Researcher: The target is a molybdenum cofactor synthesis domain-containing protein from Clostridium: MITAGIITVNDKGYKEEDDYRGRIIKRYLENRGYQILKYKILKSNQVDLENEMKYMSDELKVNLILTTGGIACRPTDIVPEATKNVIMKEVSGIAEGIRYYNLQRSKNVMLSRGVSGIRGETLIVNLPENPKYLISSLDFALETIEYGVEMVINKIKDCVI

The starting binder is a nanobody: QVQLVESGGGVVQPGRSLRLSCAASGFTISNKLIGWYRQAPGKQRELVASIIIIVDLPFYADSVKGRFTISRDNSKNTMYLQMNSLKPEDTAVYYCAKLDFGPSGRIVEYWGQGTQVTVSS

Structure prediction before any mutation:
Amino acid sequence: MITAGIITVNDKGYKEEDDYRGRIIKRYLENRGYQILKYKILKSNQVDLENEMKYMSDELKVNLILTTGGIACRPTDIVPEATKNVIMKEVSGIAEGIRYYNLQRSKNVMLSRGVSGIRGETLIVNLPENPKYLISSLDFALETIEYGVEMVINKIKDCVI
Amino acid sequence: QVQLVESGGGVVQPGRSLRLSCAASGFTISNKLIGWYRQAPGKQRELVASIIIIVDLPFYADSVKGRFTISRDNSKNTMYLQMNSLKPEDTAVYYCAKLDFGPSGRIVEYWGQGTQVTVSS
Repeated sequence: MITAGIITVNDKGYKEEDDYRGRIIKRYLENRGYQILKYKILKSNQVDLENEMKYMSDELKVNLILTTGGIACRPTDIVPEATKNVIMKEVSGIAEGIRYYNLQRSKNVMLSRGVSGIRGETLIVNLPENPKYLISSLDFALETIEYGVEMVINKIKDCVI
Repeated sequence: QVQLVESGGGVVQPGRSLRLSCAASGFTISNKLIGWYRQAPGKQRELVASIIIIVDLPFYADSVKGRFTISRDNSKNTMYLQMNSLKPEDTAVYYCAKLDFGPSGRIVEYWGQGTQVTVSS
């Protein structure tokens, strides 16, 4: 069973029941049979985000971390920087594919700075804040993200890429 | 062209129930954000409930939580609002709306024509 963590970056202090961004991610992952080991809503604090990603990866040993929010160009948008600080291998094609797909709907996607990469046996992927683009990103990329997780945990022996 | 047609309004006694329907045409509801608004006499329209249909994720205004339920039938391209334990304060014209997410939250792309709900003793 593939395990996952969810991080929503939201400075408004929402509880989980009102965090529709994280609940969308949770629904998508559960529909694909993931076990959600931790769901965390954090404010825009880079140290806290790095610590949470490390905890989910190093202690809980989740196979996938999906984040939503904090990836644009506002002064508080620090999720890409936090993610870069905790990954050892960049998997830039995932983030690039998501931007390319969403760019077909809005030129403002050029301002998205999301990243994706590997820490240990965990794939970490930054997703958009706006639910319209969050949903389209999951529809587009989640199957490929899952294949990537299977590579990271060494279930795929012969790749076709 | 996009159309939203509400039905099911009427006059009911306090404590009773009504079910509103919203038939959509010109788009498929299965992957959209749809909502119900209401406008009481002399007041502005307010959001009552909305749903992100593809993930079956509802939102309710505090004034209706636990009493109202939003639902849908994708095969009929129709959204519903089940209104239980109705109060005189629920008296309003109810509007179905096709929503989208804007920079500051939900925005209304299209309104229905509205259906009157009157709760009176």

Where do they meet?

Modeller: On a mostly helical surface, where the target's Tyr20, Ile24, Tyr28 and Pro131 lie among the charged Arg23, Arg27 and Lys132. The binder reaches it through CDR2 and CDR3. Numbering is sequential along each chain, not by an antibody scheme. All structures and outcomes here are computed predictions, untested by experiment.

Researcher: The starting design is our parent until a variant improves on it. Its Phe101, in CDR3, rests against the target's Tyr20 and Pro131. Does Phe101 to Tyr loosen the binder's hold?

Modeller: Yes, the predicted hold is reduced. The variant has no reliable placement on the target. The added hydroxyl may be unwelcome at a largely nonpolar contact.

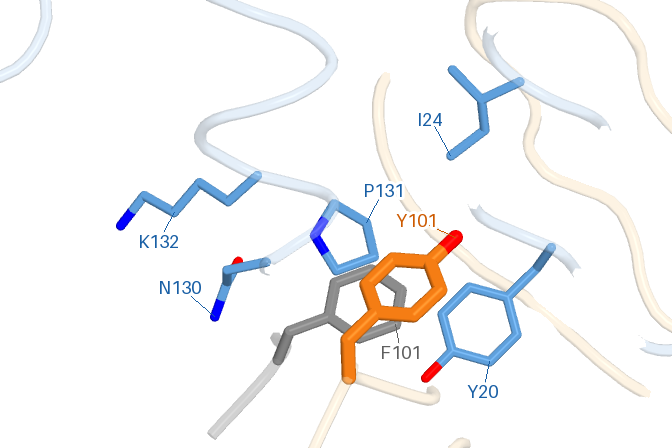
Phe101 to Tyr, with the old side chain gray, the new one orange and target residues, including Tyr20 and Pro131, blue. Throughout, dashed lines are the polar contacts of just the one model drawn; only those that persist from model to model count as bonds in the text.

Researcher: Val55, in CDR2, lies against the target's Arg27 and Tyr28, with a backbone hydrogen bond to Arg27. Does Val55 to Met, together with Phe101 to Met, hurt binding?

Modeller: Yes, it hurts predicted binding, and no dependable pose emerges. Flexible methionines may fit less snugly than a branched chain and a ring, but neither mutation can be blamed separately.

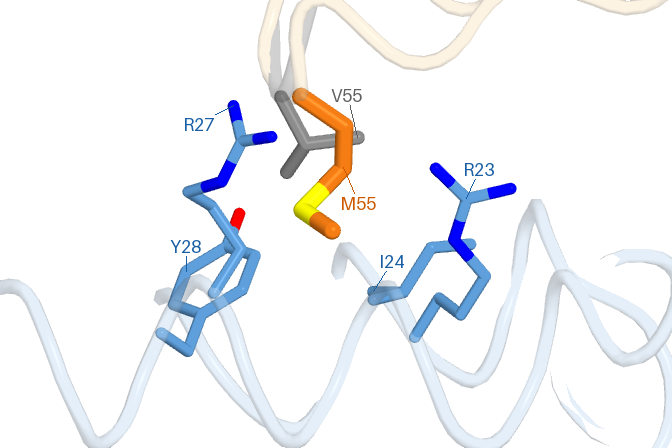
Val55 to Met, overlaid on the parent's pose, with target Arg23, Ile24, Arg27 and Tyr28.

Researcher: In which direction does Val55 to Gln, alone at that same contact, push binding?

Modeller: Downward, in the prediction. The binder's position becomes uncertain. A polar amide is probably a poor substitute for valine's hydrocarbon against the target's Tyr28 ring.

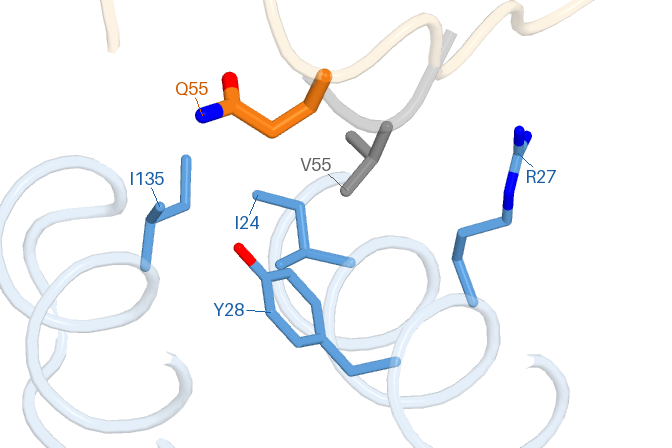
Val55 to Gln, with target Ile24, Arg27, Tyr28 and Ile135.

Researcher: Asp56 in CDR2 grazes the target's Arg27, while Asp100 in CDR3 forms a salt bridge with its Lys132. Would Asp56 to Gln plus Asp100 to Phe make binding worse or better?

Modeller: Worse, as modelled, with no trustworthy pose. Phenylalanine cannot keep the salt bridge, which may matter, though the two mutations are not separated.

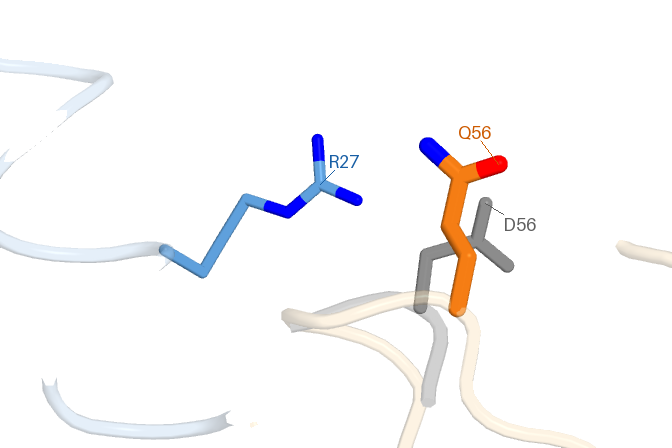
Asp56 to Gln, with target Arg27.

Researcher: How does Phe101 to Val, replacing the ring against the target's Tyr20 and Pro131, affect the bound state?

Modeller: It is predicted to be destabilised, so the parent stays. No clear arrangement emerges; valine may simply be too short to span those target residues.

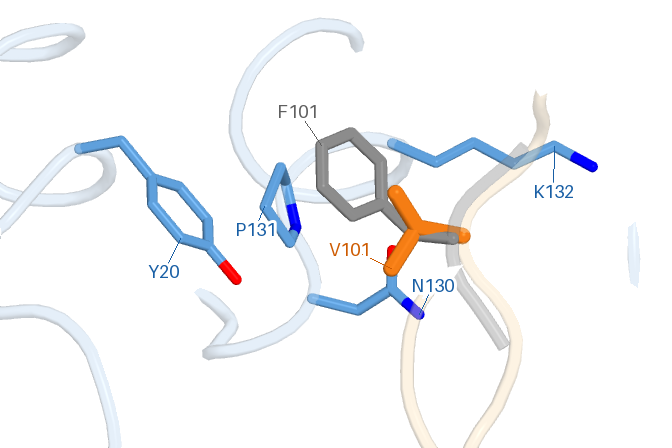
Phe101 to Val, overlaid on the parent's pose, with target Tyr20, Pro131 and Lys132.

Researcher: Ile54, in CDR2, only brushes the target's Tyr28 and Asp139. Does Ile54 to Lys weaken the hold?

Modeller: No, the predicted hold becomes far firmer, and this variant is the new parent. Lys54 lies along the target's Ile135 and forms a salt bridge with Asp139. Lysine plausibly suits both, offering a hydrocarbon stem to one and a positive tip to the other.

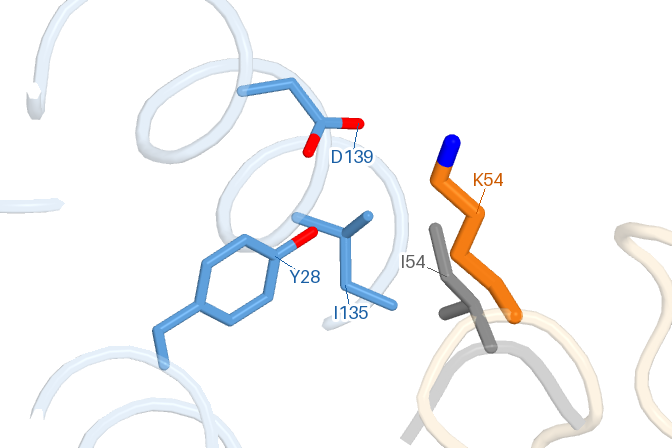
Ile54 to Lys, with target Tyr28, Ile135 and Asp139.

Researcher: In this parent, Phe101 still meets the target's Tyr20 and Pro131. Does Phe101 to Trp hurt binding?

Modeller: No, it is predicted to help, and it is carried forward. Trp101 keeps those contacts and also reaches the target's Lys132. Its broader ring system probably covers more surface. Aromaticity alone seems insufficient, given how tyrosine fares on the earlier parent.

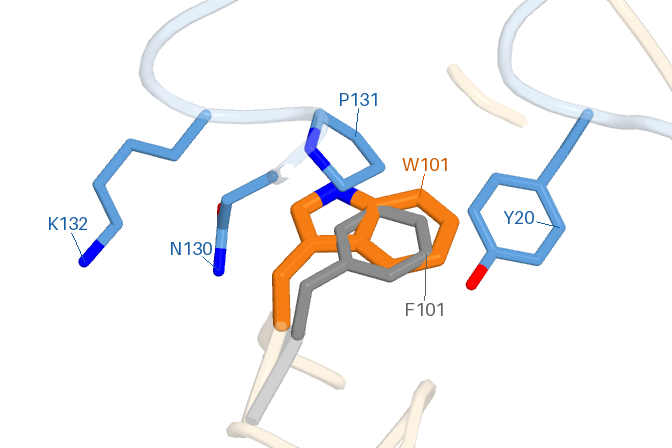
Phe101 to Trp, with target Tyr20, Asn130, Pro131 and Lys132.

Researcher: Leu57, in CDR2, sits against the target's Arg23 and Ile24. Which way does Leu57 to Thr push binding?

Modeller: Downward, as computed. Thr57 keeps Arg23 but loses Ile24, and the binder's Asp62 comes near the target's similarly charged Asp18. The shorter, more polar side chain probably gives up useful hydrophobic contact.

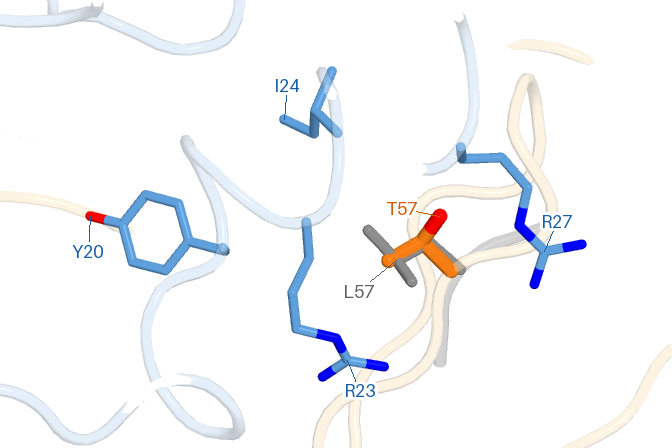
Leu57 to Thr, with target Tyr20, Arg23, Ile24 and Arg27.

Researcher: Would Leu57 to Lys, a longer chain at that same spot, make binding worse or better?

Modeller: Far worse, by prediction, and the binder finds no convincing placement. A positive charge may be repelled by the target's Arg23 and would be poor company for its nonpolar Ile24.

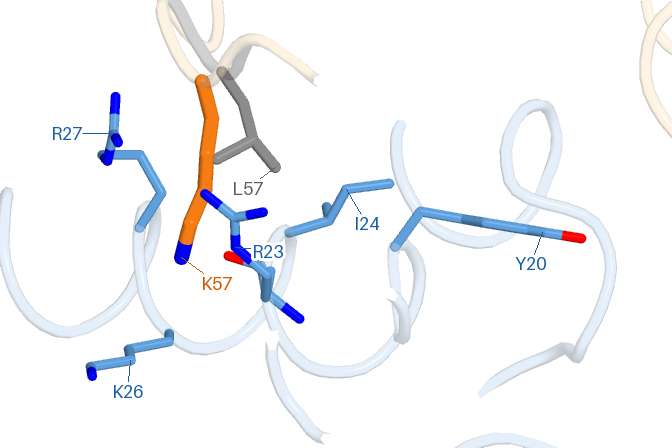
Leu57 to Lys, overlaid on the parent's pose, with target Arg23, Ile24, Lys26 and Arg27.

Researcher: What does Leu57 to Trp do to the bound state?

Modeller: The modelled complex is greatly destabilised, with no reliable pose to inspect. Tryptophan may be too bulky for the space leucine occupies beside the target's Arg23 and Ile24.

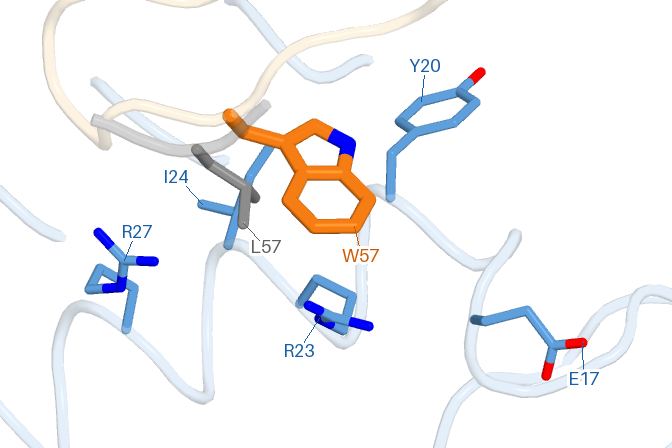
Leu57 to Trp, with target Tyr20, Arg23, Ile24 and Arg27.

Researcher: Gly105, in CDR3, makes glancing contact with the target's Tyr20. Does Gly105 to Asn reduce the hold?

Modeller: No, the predicted hold is about the same, and the parent keeps glycine. Asn105 makes no lasting contact with the target, which suggests a peripheral position.

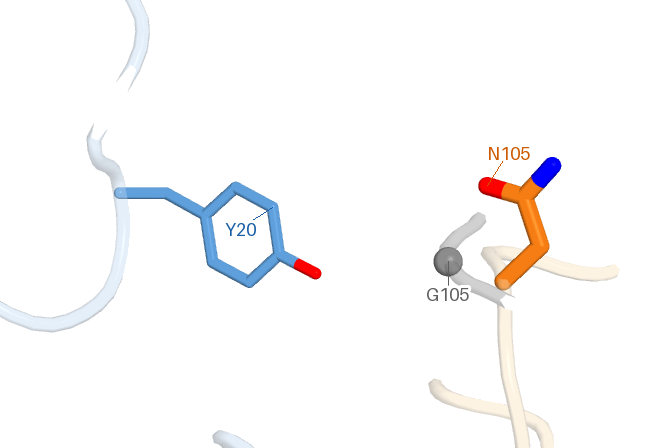
Gly105 to Asn, with target Tyr20.

Researcher: Ile52 in CDR2 leans on the target's Ile24, and Gly102 in CDR3 skims its Asn130. Does Ile52 to Trp with Gly102 to His hurt binding?

Modeller: Yes, computed binding suffers. Trp52 trades the target's Ile24 for Pro131 and Ile135, His102 finds no steady partner, and Trp101 loses the target's Lys132. The added bulk may disturb neighbouring packing, but either mutation could be responsible.

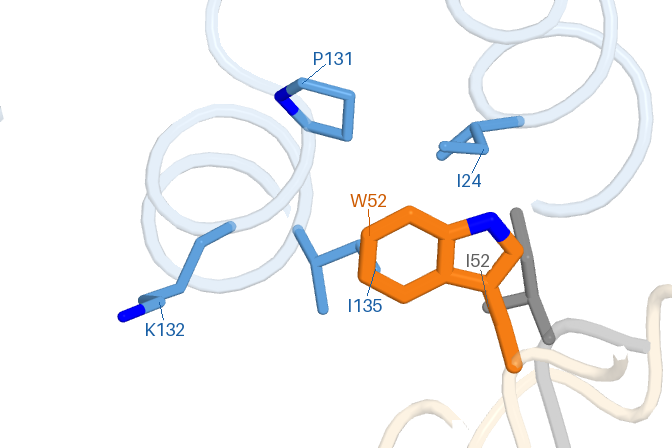
Ile52 to Trp, with target Ile24, Pro131, Lys132 and Ile135.

Researcher: Val55 still touches the target's Arg27 and Tyr28. In which direction does Val55 to Ser move binding?

Modeller: Sharply downward, in the prediction. Ser55 retains the backbone hydrogen bond to Arg27 but loses the packing against both residues, and binder Asp62 again approaches target Asp18. The hydrogen bond apparently needs nonpolar side-chain contact alongside it.

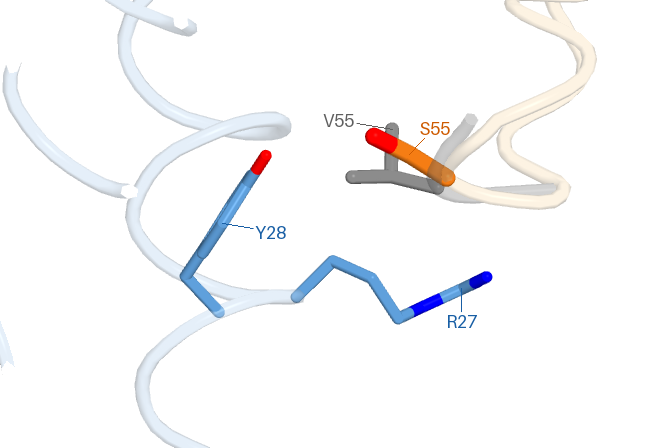
Val55 to Ser, with target Arg27 and Tyr28.

Researcher: Would Ile52 to Tyr, changing only the residue against the target's Ile24, make binding worse or better?

Modeller: Neither, as modelled, so Ile52 stays. Tyr52 exchanges the target's Ile24 for Ile135, while the binder's Trp101 gains contact with both. The rearranged packing may compensate for what is lost.

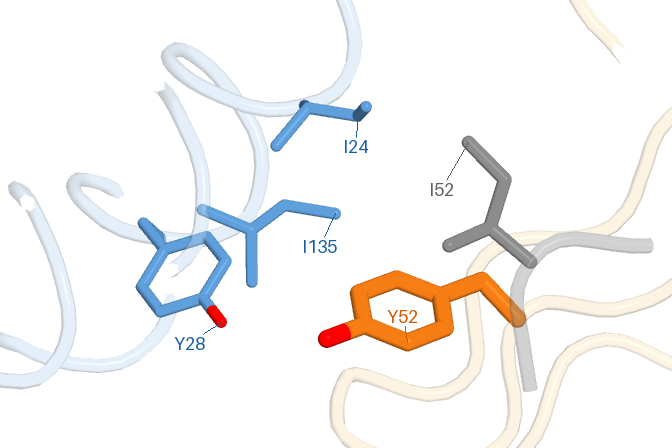
Ile52 to Tyr, with target Ile24, Tyr28 and Ile135.

Researcher: How does Leu57 to Met, at the contact with the target's Arg23 and Ile24, affect the bound state?

Modeller: It is predicted to be destabilised. Met57 keeps both contacts and adds the target's Arg27, so the contacts do not explain the result. Perhaps the more flexible chain costs more to hold in place.

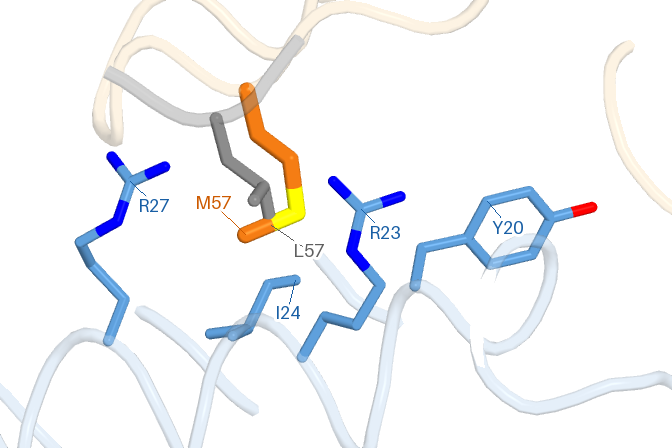
Leu57 to Met, with target Tyr20, Arg23, Ile24 and Arg27.

Researcher: Phe59 in CDR2 presses against the target's Tyr20 and Arg23, while Glu109 in CDR3 has no persistent target contact. Does Phe59 to Asn with Glu109 to Asp loosen the hold?

Modeller: Yes, the expected hold is weaker. Asn59 and the binder's Arg106 each touch and hydrogen bond to Tyr20, but position 59 loses Arg23. The new polar contacts may not repay the loss of the ring, although Asp109 could also contribute.

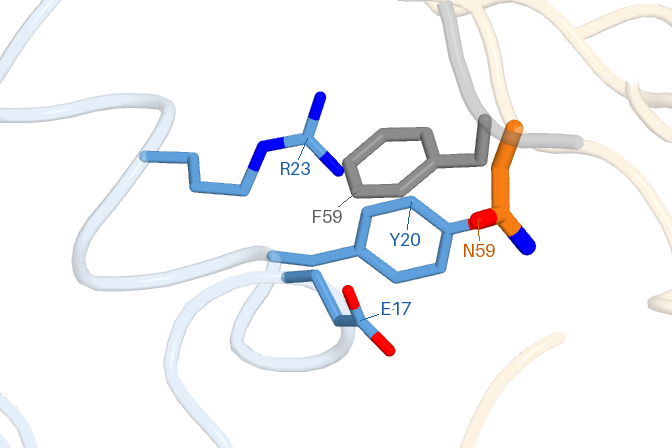
Phe59 to Asn, with target Glu17, Tyr20 and Arg23.

Researcher: Ile34 in CDR1 has no stable contact with the target, whereas Val55 meets its Arg27 and Tyr28. Does Ile34 to Met with Val55 to Ile hurt binding?

Modeller: No, it helps predicted binding, and both mutations enter the parent. Ile55 keeps valine's contacts and adds the target's Ile24, while Ile52 gains its Ile135. This comes despite binder Asp62 nearing target Asp18. A slightly larger branched chain plausibly fills the site better, but an indirect effect of Met34 cannot be excluded.

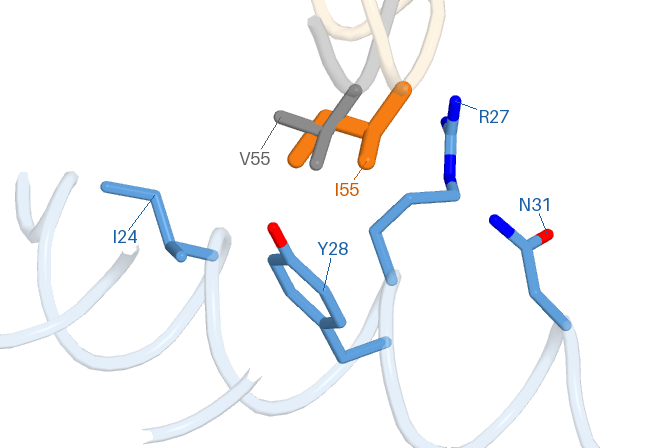
Val55 to Ile, with target Ile24, Arg27, Tyr28 and Asn31.

Researcher: Pro58, in CDR2, makes a backbone hydrogen bond to the target's Arg23. Which way does Pro58 to Ala push binding?

Modeller: Predicted binding stays about where it is, and proline is retained. Ala58 makes the same bond, so the backbone probably matters more here than the side chain.

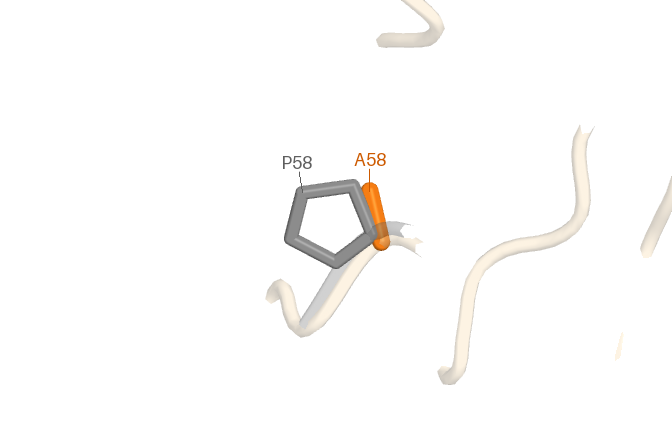
Pro58 to Ala, with no target residue near enough to be drawn.

Researcher: Which design is best overall?

Modeller: The one combining Ile34 to Met, Ile54 to Lys, Val55 to Ile and Phe101 to Trp. It has a confidently modelled interface and is predicted to bind far better than the start: QVQLVESGGGVVQPGRSLRLSCAASGFTISNKLMGWYRQAPGKQRELVASIIIKIDLPFYADSVKGRFTISRDNSKNTMYLQMNSLKPEDTAVYYCAKLDWGPSGRIVEYWGQGTQVTVSS

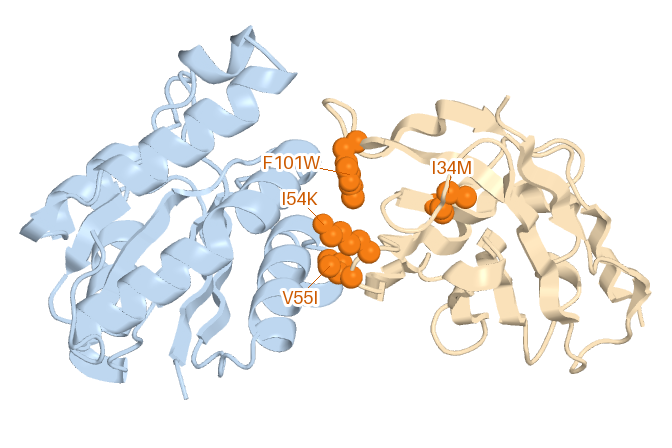
The whole final complex, with the target pale blue, the binder pale orange and side chains that differ from the start as orange spheres.

Researcher: What does this target want from a binder?

Modeller: The predictions favor an interface carried mainly by CDR2. Lysine at binder position 54 pairs with the target's Asp139. Branched hydrophobic residues cover the helical patch: Ile55 against the target's Ile24, Arg27 and Tyr28, and Leu57 against its Arg23 and Ile24. Position 52 accepts isoleucine or tyrosine. Phe59 appears worth keeping beside the target's Tyr20 and Arg23, and in CDR3, tryptophan at 101 suits its Tyr20, Pro131 and Lys132.

Backbone hydrogen bonds link binder positions 55 and 56 to the target's Arg27, and 58 to its Arg23. Framework Lys65 forms salt bridges with the target's Glu17 and Asp18, although binder Asp62 sits near those same acids, and no variant probes either framework position.

The predictions disfavor polar residues at 55, tyrosine or valine at 101, and shorter, positive, bulkier or more flexible replacements for Leu57. At these positions, a well-fitting nonpolar shape appears to matter most.